# Mutations in a minibinder against bacterial 3-hydroxylacyl-ACP dehydratase

The binder covers an exposed β-strand edge on bacterial 3-hydroxylacyl-ACP dehydratase, together with a neighbouring helix and several loops. This surface offers backbone hydrogen-bonding groups flanked by nonpolar, polar and charged side chains. All structures and binding effects described here come from computation, not experiment.

Target sequence: MPSQVLSLKRPVAELIPHRGSMHLVDNILWFETDRIRGEVSAIIREGGPYFGRLGFESHWLIELSAQASAAIYRMARHSPGDAPSNGYLISVRQFEMPSAREIVPGDELIIAIEFEMESTPLGQSRCEVTLEGEIVGRGELTFLLEA

Starting 94-residue binder: MKEYLHIAIDGLRILLQKTIEKDENGNEITIIDIKLVPKSKSVNLDNLEDIDEEIEKNKDDFETEELIKIIKKKSKKFIKKKSFIFLYILLFNI

Backbone model:
């Protein structure tokens, strides 16, 4: 199948099981099936779980990246008729978070996801989170994928 | 500077490493490495020098099968506790 870049107005809630205050990402902006890659948007909410006493806690970018990875993977690999399945984050590798940019309510994060190579039952995604074009987090996540 | 955290829960072990480095301008960059391993896996915690190197070793097919068994048995607990990563990161006191 040739690669397609699809612009999609689709809520991530339809693709992953996270609900309520743990539903942290909003929309798939585009995705490709051949290379399992795309971008996901997340609006930082007032009072969201990622805020502590000193403001946004950057390690939450790992969870945002995990949810974005799951959404892109499901869009690229789910076939009609397949049972819904879970992926479990089992490792985080070299997730870099520069300290220079403050993240505040109303900010829109763009989470770029590209899965390296599928080696079932493992999937590895490279993640890059930007705010207004500036990298605020990036790293590699490994998932244990249910068949 | 590197800081390590090891937590054992429900047949699993979570290895977490926080590294702080500086970029060209002296700004801090925080680097996080996390690995989930079966509790049955032998990990030399006294000589663990770099979790990133340990993550490269975790492509062992036996370890993957053991993780699958544990996760399938415990999936409801993991979901109720949100992500183990968030719980342990929030408890990370560095």
């Amino acid at each position: 199948m040739p690669s397609q870049v699809l612009s999609l107005k689709r809520p991530v809630a339809e693709l992953i099981p996270h609900r309520g205050s743990m539903h942290l990402v909003d929309n798939i902006l585009w995705f490709e099936t051949d290379r399992i890659r795309g971008e996901v948007s997340a609006i930082i909410r007032e009072g969201g779980p990622y805020f502590g006493r000193l403001g946004f806690e950057s390690h939450w970018l790992i969870e945002l990246s995990a949810q974005a990875s799951a959404a892109i993977y499901r869009m690229a690999r789910h076939s009609p008729g397949d049972a819904p399945s879970n992926g479990y984050l089992i490792s985080v590798r070299q997730f870099e978070m520069p300290s220079a940019r403050e993240i505040v309510p109303g900010d829109e994060l763009i989470i770029a996801i590209e899965f390296e190579m599928e080696s079932t039952p493992l999937g590895q995604s490279r993640c890059e989170v930007t705010l207004e074009g500036e990298i605020v987090g990036r790293g590699e996540l490994t998932f244990l994928l249910e068949a | 500077m590197k800081e390590y955290l090891h937590i054992a829960i429900d047949g699993l072990r979570i290895l977490l490493q926080k590294t702080i480095e500086k970029d060209e301008n002296g700004n801090e960059i925080t680097i996080i490495d996390i690995k989930l391993v079966p509790k049955s896996k032998s990990v030399n915690l006294d000589n663990l020098e770099d979790i990133d190197e340990e993550i490269e070793k975790n492509k062992d097919d036996f370890e993957t099968e053991e993780l699958i068994k544990i996760i399938k048995k415990k999936s409801k607990k993991f979901i109720k506790k949100k992500s183990f990563i968030f719980l342990y990161i929030l408890l990370f006191n560095i």

In the starting model, the binder's third strand, from E28 to L36, runs antiparallel to the target segment from I90 to S99. The binder's first helix meets target R93, its second touches target Y88, P121 and L144, and its third reaches target M22 and W60. Every mutation is in the binder. Each variant is built from and compared with the reference, meaning the best design so far, initially the starting sequence.

## 1. E28D

Binder E28, at the start of the third strand, hydrogen-bonds through its backbone to target S99. Computed against the reference, E28D is about flat for binding and is not kept. Aspartate makes the same bonds, probably because they do not depend on side-chain length. The pose shifts, adding a backbone bond from binder I32 to target Q94 and contact between binder F84 and target H18.

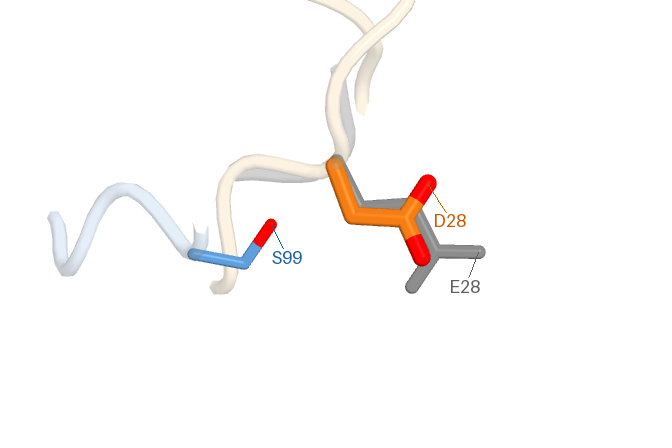
E28D beside target S99, with the old side chain gray, the new one orange and the target blue. Only one of the repeated predictions is pictured each time, with dashes for its possible hydrogen bonds; the text goes by what most predictions agree on, which may be fewer bonds.

## 2. L36H

Binder L36, at the other end of that strand, pairs its backbone with target I90 and rests against the same residue. Introducing L36H gives far looser predicted binding, and the variant is dropped. No reliable complex is obtained, so new contacts cannot be assigned. A polar imidazole is probably a poor substitute for leucine against this aliphatic surface.

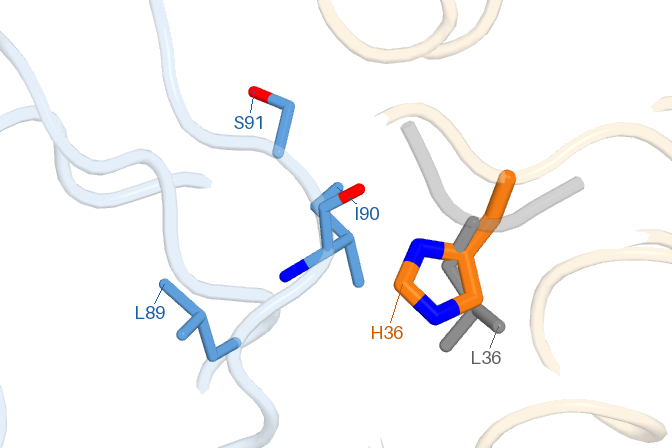
L36H with target L89, I90 and S91.

## 3. I71L and I89Y

Binder I71, in the second helix, lies against target Y88, while binder I89, in the third, has no persistent target contact. Together, I71L and I89Y are predicted to be roughly neutral for binding, and the reference stands. In a shifted pose, the leucine touches target Y88 and L144, while the tyrosine finds no stable partner. Similar nonpolar packing at position 71 may explain the similar result.

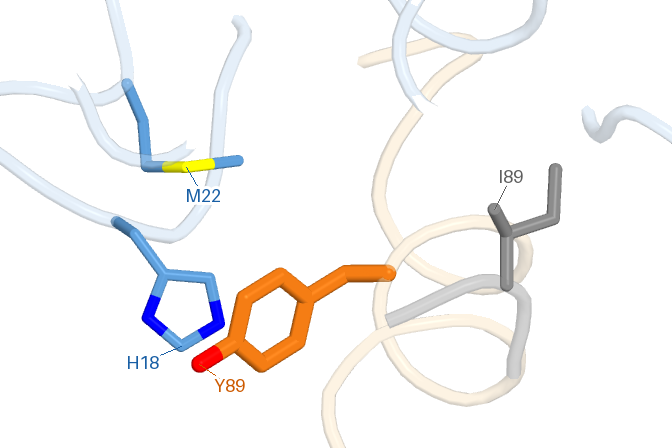
I89Y near target H18 and M22, with the old binder superposed on the new pose.

## 4. I32L

Binder I32 sits mid-strand, contacting target I62 and M97 and pairing with the backbone of target F95. The prediction classes I32L as affinity-preserving, and it is not carried forward. Leucine retains these contacts and adds a backbone bond to target Q94 as the pose adjusts. This nonpolar patch appears to accept either branching pattern.

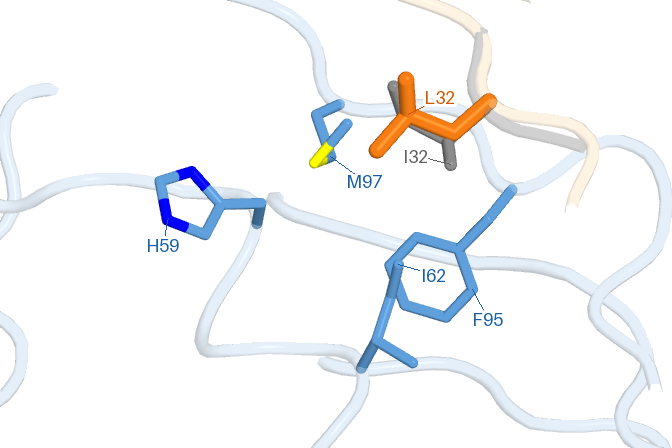
I32L among target H59, I62, F95 and M97.

## 5. K35H

Binder K35, also in the third strand, only grazes target I90 and S91. For K35H, the computed effect on binding is about neutral, so lysine stays. The pose moves, and histidine brushes target I90, S91 and V92. Neither side chain engages the target closely, which probably explains the tolerance.

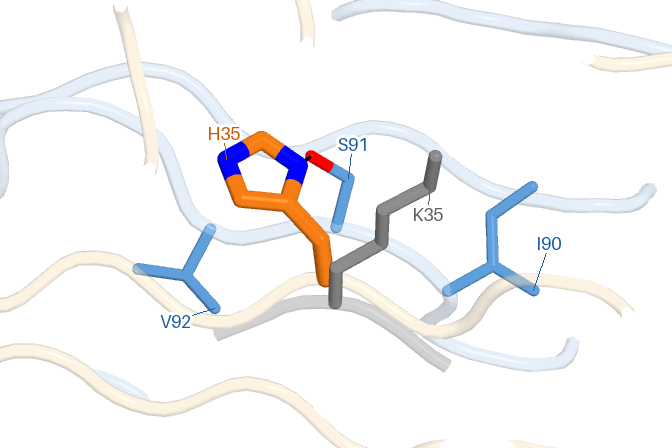
K35H with target I90, S91 and V92.

## 6. E28V and I29N

Binder E28 bonds through its backbone to target S99, and its neighbour I29 leans on target E96. Modelled against the reference, E28V with I29N is essentially flat for binding, and neither is retained. In the shifted pose, valine keeps the backbone pairing with target S99 but loses the additional bond to it. Asparagine bonds to the backbone of target M97 and touches target P98, so gains and losses may offset each other.

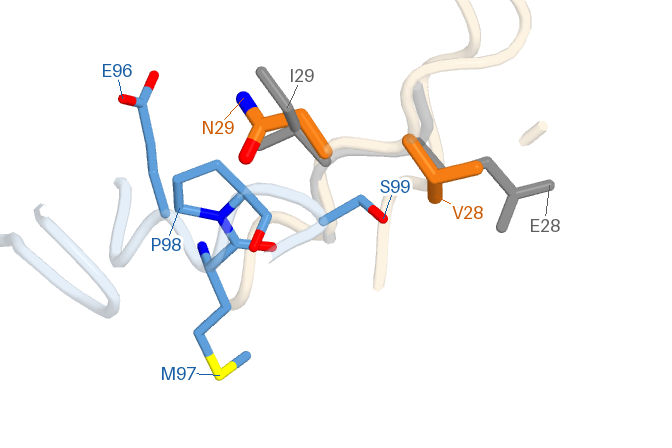
E28V and I29N along target E96, M97, P98 and S99.

## 7. I34V and F86I

Binder I34 pairs with and packs against target V92, while binder F86, in the third helix, contacts target M22 and W60. If we introduce I34V and F86I, predicted binding holds steady, and the reference is unchanged. Although the pose shifts, valine preserves the strand interactions, whereas the new isoleucine has no lasting target contact. The aromatic contact at position 86 therefore seems dispensable in this setting.

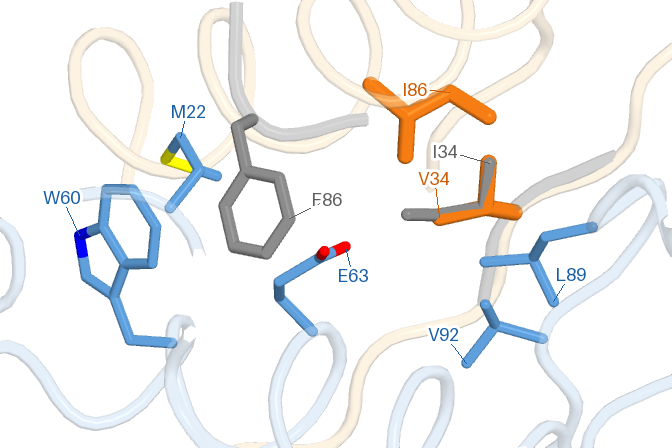
I34V and F86I with target M22, W60, E63, L89 and V92.

## 8. I34L and K35R

Binder I34 engages target V92 through backbone bonding and packing, and binder K35 skims target I90 and S91. I34L with K35R is computed to be about neutral for binding and is not adopted. Leucine maintains the interactions with target V92 in an altered pose. Arginine bonds to the backbone of that residue and lies against target R93, where repulsion between positive charges may cancel the benefit.

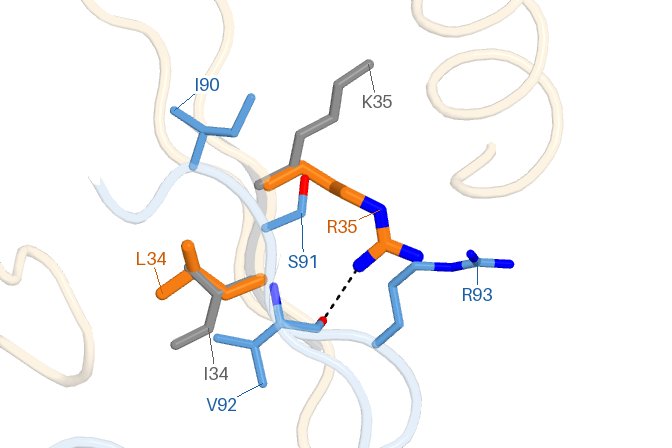
I34L and K35R along target I90, S91, V92 and R93.

## 9. S83I

Binder S83, in the third helix, makes no consistent contact with the target. Variant S83I is predicted to be affinity-enhancing and becomes the reference. Isoleucine only just reaches target L89, but the pose shifts: binder K76 now touches target G87 and bonds to its backbone, and binder I32 pairs with target Q94. A larger nonpolar side chain may help seat the helix, since its light direct contact hardly explains the gain.

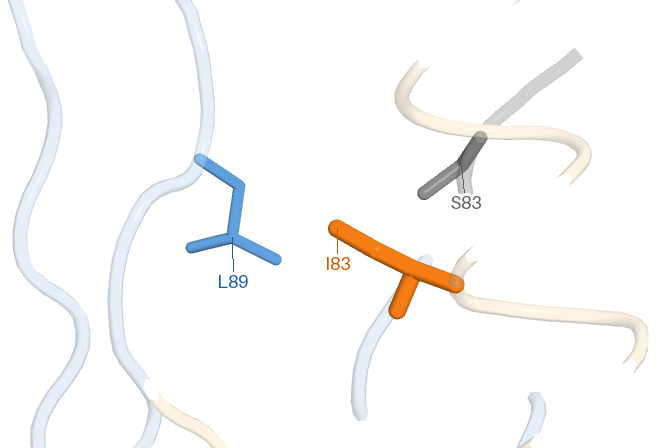
S83I near target L89, with the old binder superposed on the new pose.

## 10. L87H

Binder L87, one helical turn further along, rests against target H59. The predicted effect of L87H is unfavorable for binding, so leucine stays. Histidine holds no stable contact, and as the pose moves, binder K76 loses its interactions with target G87 and Y88. Leucine's nonpolar packing plausibly helps hold this whole stretch of helix against the target.

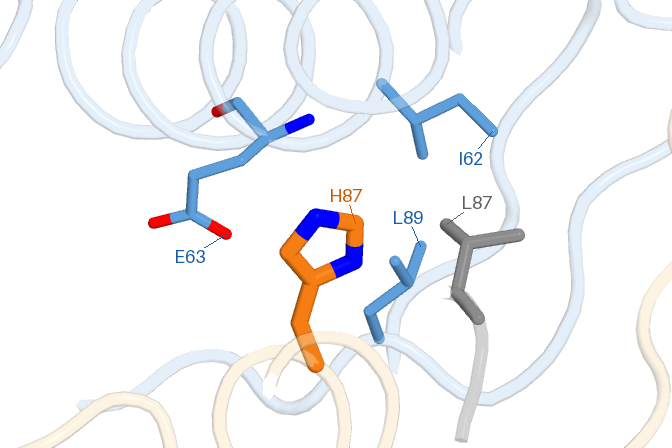
L87H near target I62, E63 and L89, with the old binder superposed on the new pose.

## 11. T30W and L36S

Binder T30 and L36 pair with and lie against target M97 and I90, respectively. Computed against the reference, T30W with L36S is strongly negative for binding and is discarded. The binder can no longer be placed with confidence. Loss of the leucine is a plausible cause, given L36H, but the bulky tryptophan may also contribute, and the effects cannot be separated.

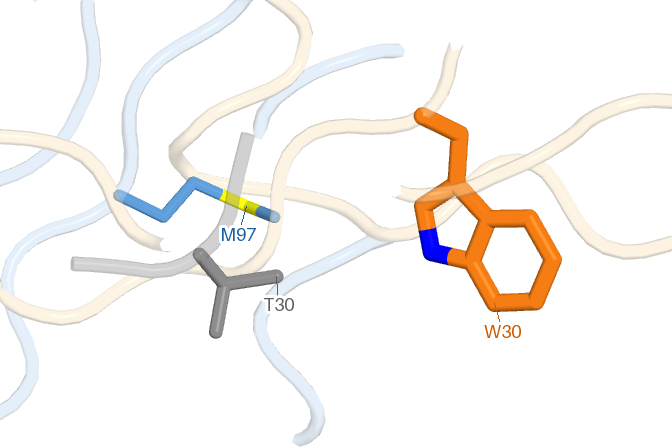
T30W beside target M97, with the variant superposed on the earlier design's pose.

## 12. L36N and I68F

Binder L36 sits against target I90, and binder I68, in the second helix, contacts target P121 and L144. With L36N and I68F introduced, we expect much looser binding, and the reference stands. The modelled pose is too uncertain to read contacts from. A polar residue at position 36 again accompanies a large loss, although the larger ring at position 68 could share responsibility.

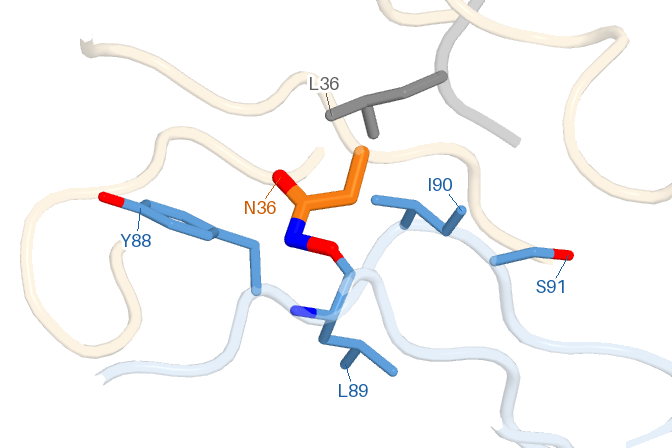
L36N with target Y88, L89, I90 and S91.

## 13. I34T

Binder I34 shares backbone hydrogen bonding and nonpolar contact with target V92. I34T is predicted to be highly unfavorable for binding and is rejected. No dependable pose emerges. Variants carrying valine or leucine here are tolerated, and threonine is close to valine in shape. The likely problem is therefore the hydroxyl group, which is costly to bury without a hydrogen-bonding partner.

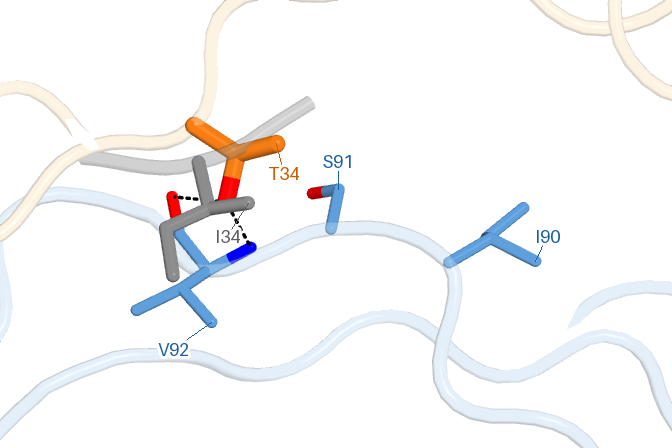
I34T with target I90, S91 and V92.

## 14. E28H

Binder E28 holds target S99 through main-chain hydrogen bonding. In the computation, variant E28H is affinity-preserving, and the reference does not change. Histidine reproduces the same bonds, suggesting that this position has no particular need for a negative charge.

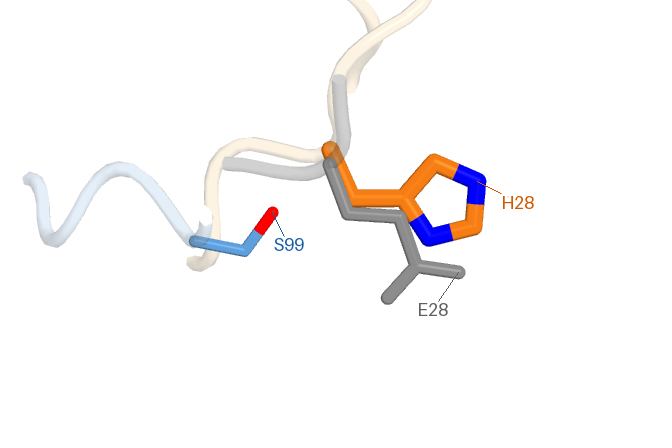
E28H beside target S99.

## 15. I71L and F84H

In the current reference, binder I71 contacts target Y88 and L144, and binder F84, in the third helix, contacts target H59, W60 and E63. For I71L with F84H, the modelled effect is favorable for binding, and both join S83I in the reference. Leucine still touches target Y88 and now hydrogen-bonds to it through the binder backbone. Histidine stays against target H59 and W60, and binder K76 gains a bond to target S85. The added hydrogen bonding may help, but neither mutation is tested alone, so neither can take the credit.

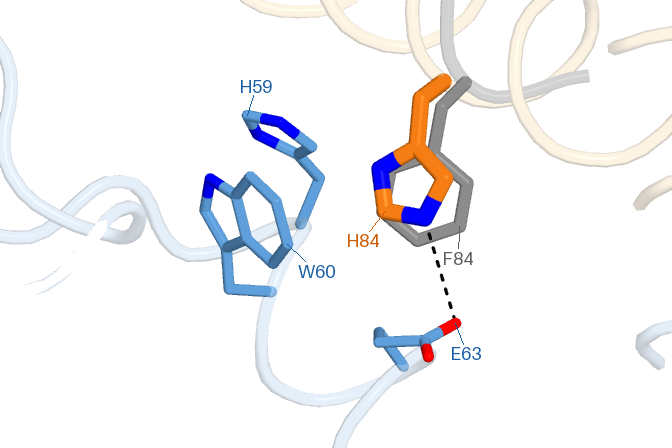
F84H with target H59, W60 and E63.

## 16. K59T

Binder K59, in the loop after the first helix, forms a salt bridge with target E116 and touches target Q124 and R93. Computed against the reference, K59T is positive for binding and is carried forward. Threonine settles against target I90, while binder N58 and the backbone of binder E56 gain hydrogen bonds to target R93. The bond from binder K76 to target S85 disappears. Removing a positive charge from beside the arginine probably lets the loop engage it, outweighing the lost salt bridge.

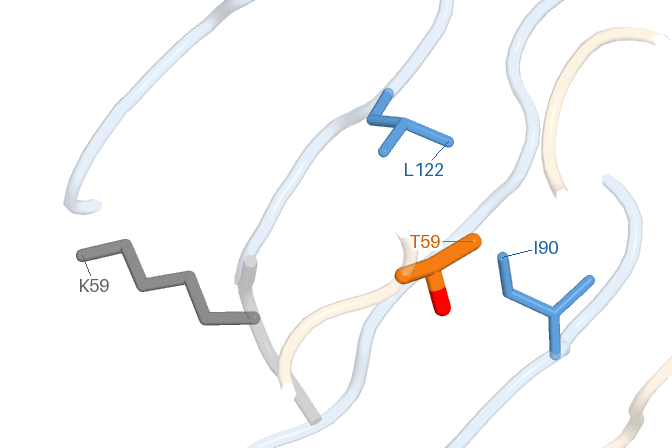
K59T near target I90 and L122, with the old binder superposed on the new pose.

## 17. E28D

In the updated reference, binder E28 still bonds to target S99 through its backbone. Introducing E28D here leaves predicted binding steady, and glutamate is retained. Aspartate makes the same bonds, as in variant 1, again suggesting that the main chain does the work at this position.

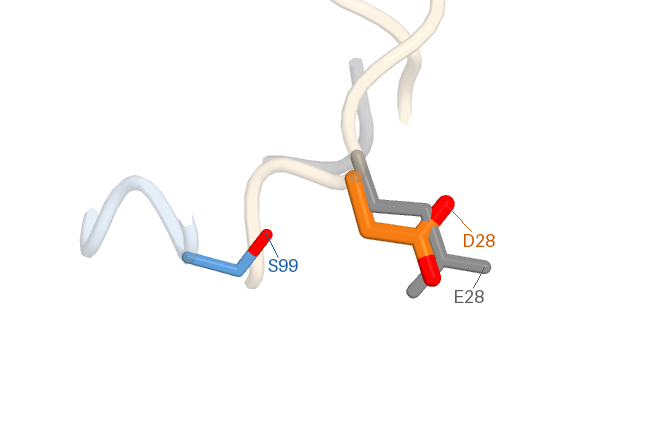
E28D next to target S99.

## 18. L36E and S75N

Binder L36 pairs with and packs against target I90, while binder S75, in a loop, makes only glancing contact with target Y88. L36E with S75N is predicted to be strongly unfavorable for binding and is not kept. The model yields no trustworthy arrangement of the complex. S75N is not isolated, but placing a carboxylate against target I90 is the likelier cause, since every variant with a polar replacement for this leucine fares far worse.

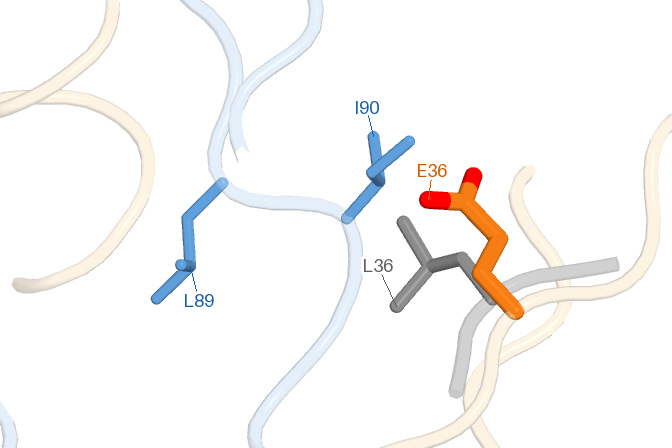
L36E with target L89 and I90.

## Final design and target preferences

The best design is variant 16, which carries K59T, I71L, S83I and F84H. Its predicted binding is far better than that of the starting design, and its interface is modelled with confidence.

Final sequence: MKEYLHIAIDGLRILLQKTIEKDENGNEITIIDIKLVPKSKSVNLDNLEDIDEEIEKNTDDFETEELIKILKKKSKKFIKKKIHIFLYILLFNI

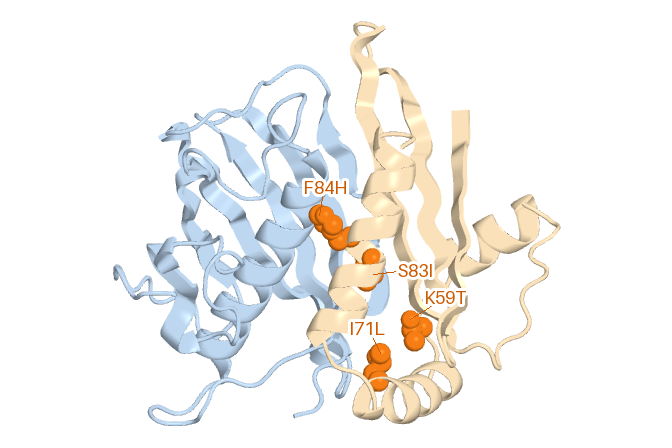
The final complex, with the target pale blue, the binder pale orange and the side chains that differ from the start as orange spheres.

The predictions favor a binder strand that pairs with the target edge from I90 to S99 through binder positions 28, 30, 32, 34 and 36. Aliphatic side chains suit the last three: isoleucine or leucine at 32 against target I62, isoleucine, valine or leucine at 34 against target V92, and leucine at 36 against target I90. Binder positions 28, 29 and 35 tolerate the substitutions tried.

Around that strand, the models favor isoleucine at binder position 83 near target L89, and leucine at 87 against target H59. Leucine at 71 against target Y88 and histidine at 84 against target H59 and W60 are favored as a combination. At binder position 59, a small uncharged threonine is preferred to lysine, with neighbouring residues hydrogen-bonding to target R93. The predictions argue against a positive charge at 59, against histidine at 87 and, most strongly, against polar or charged side chains at 34 and 36.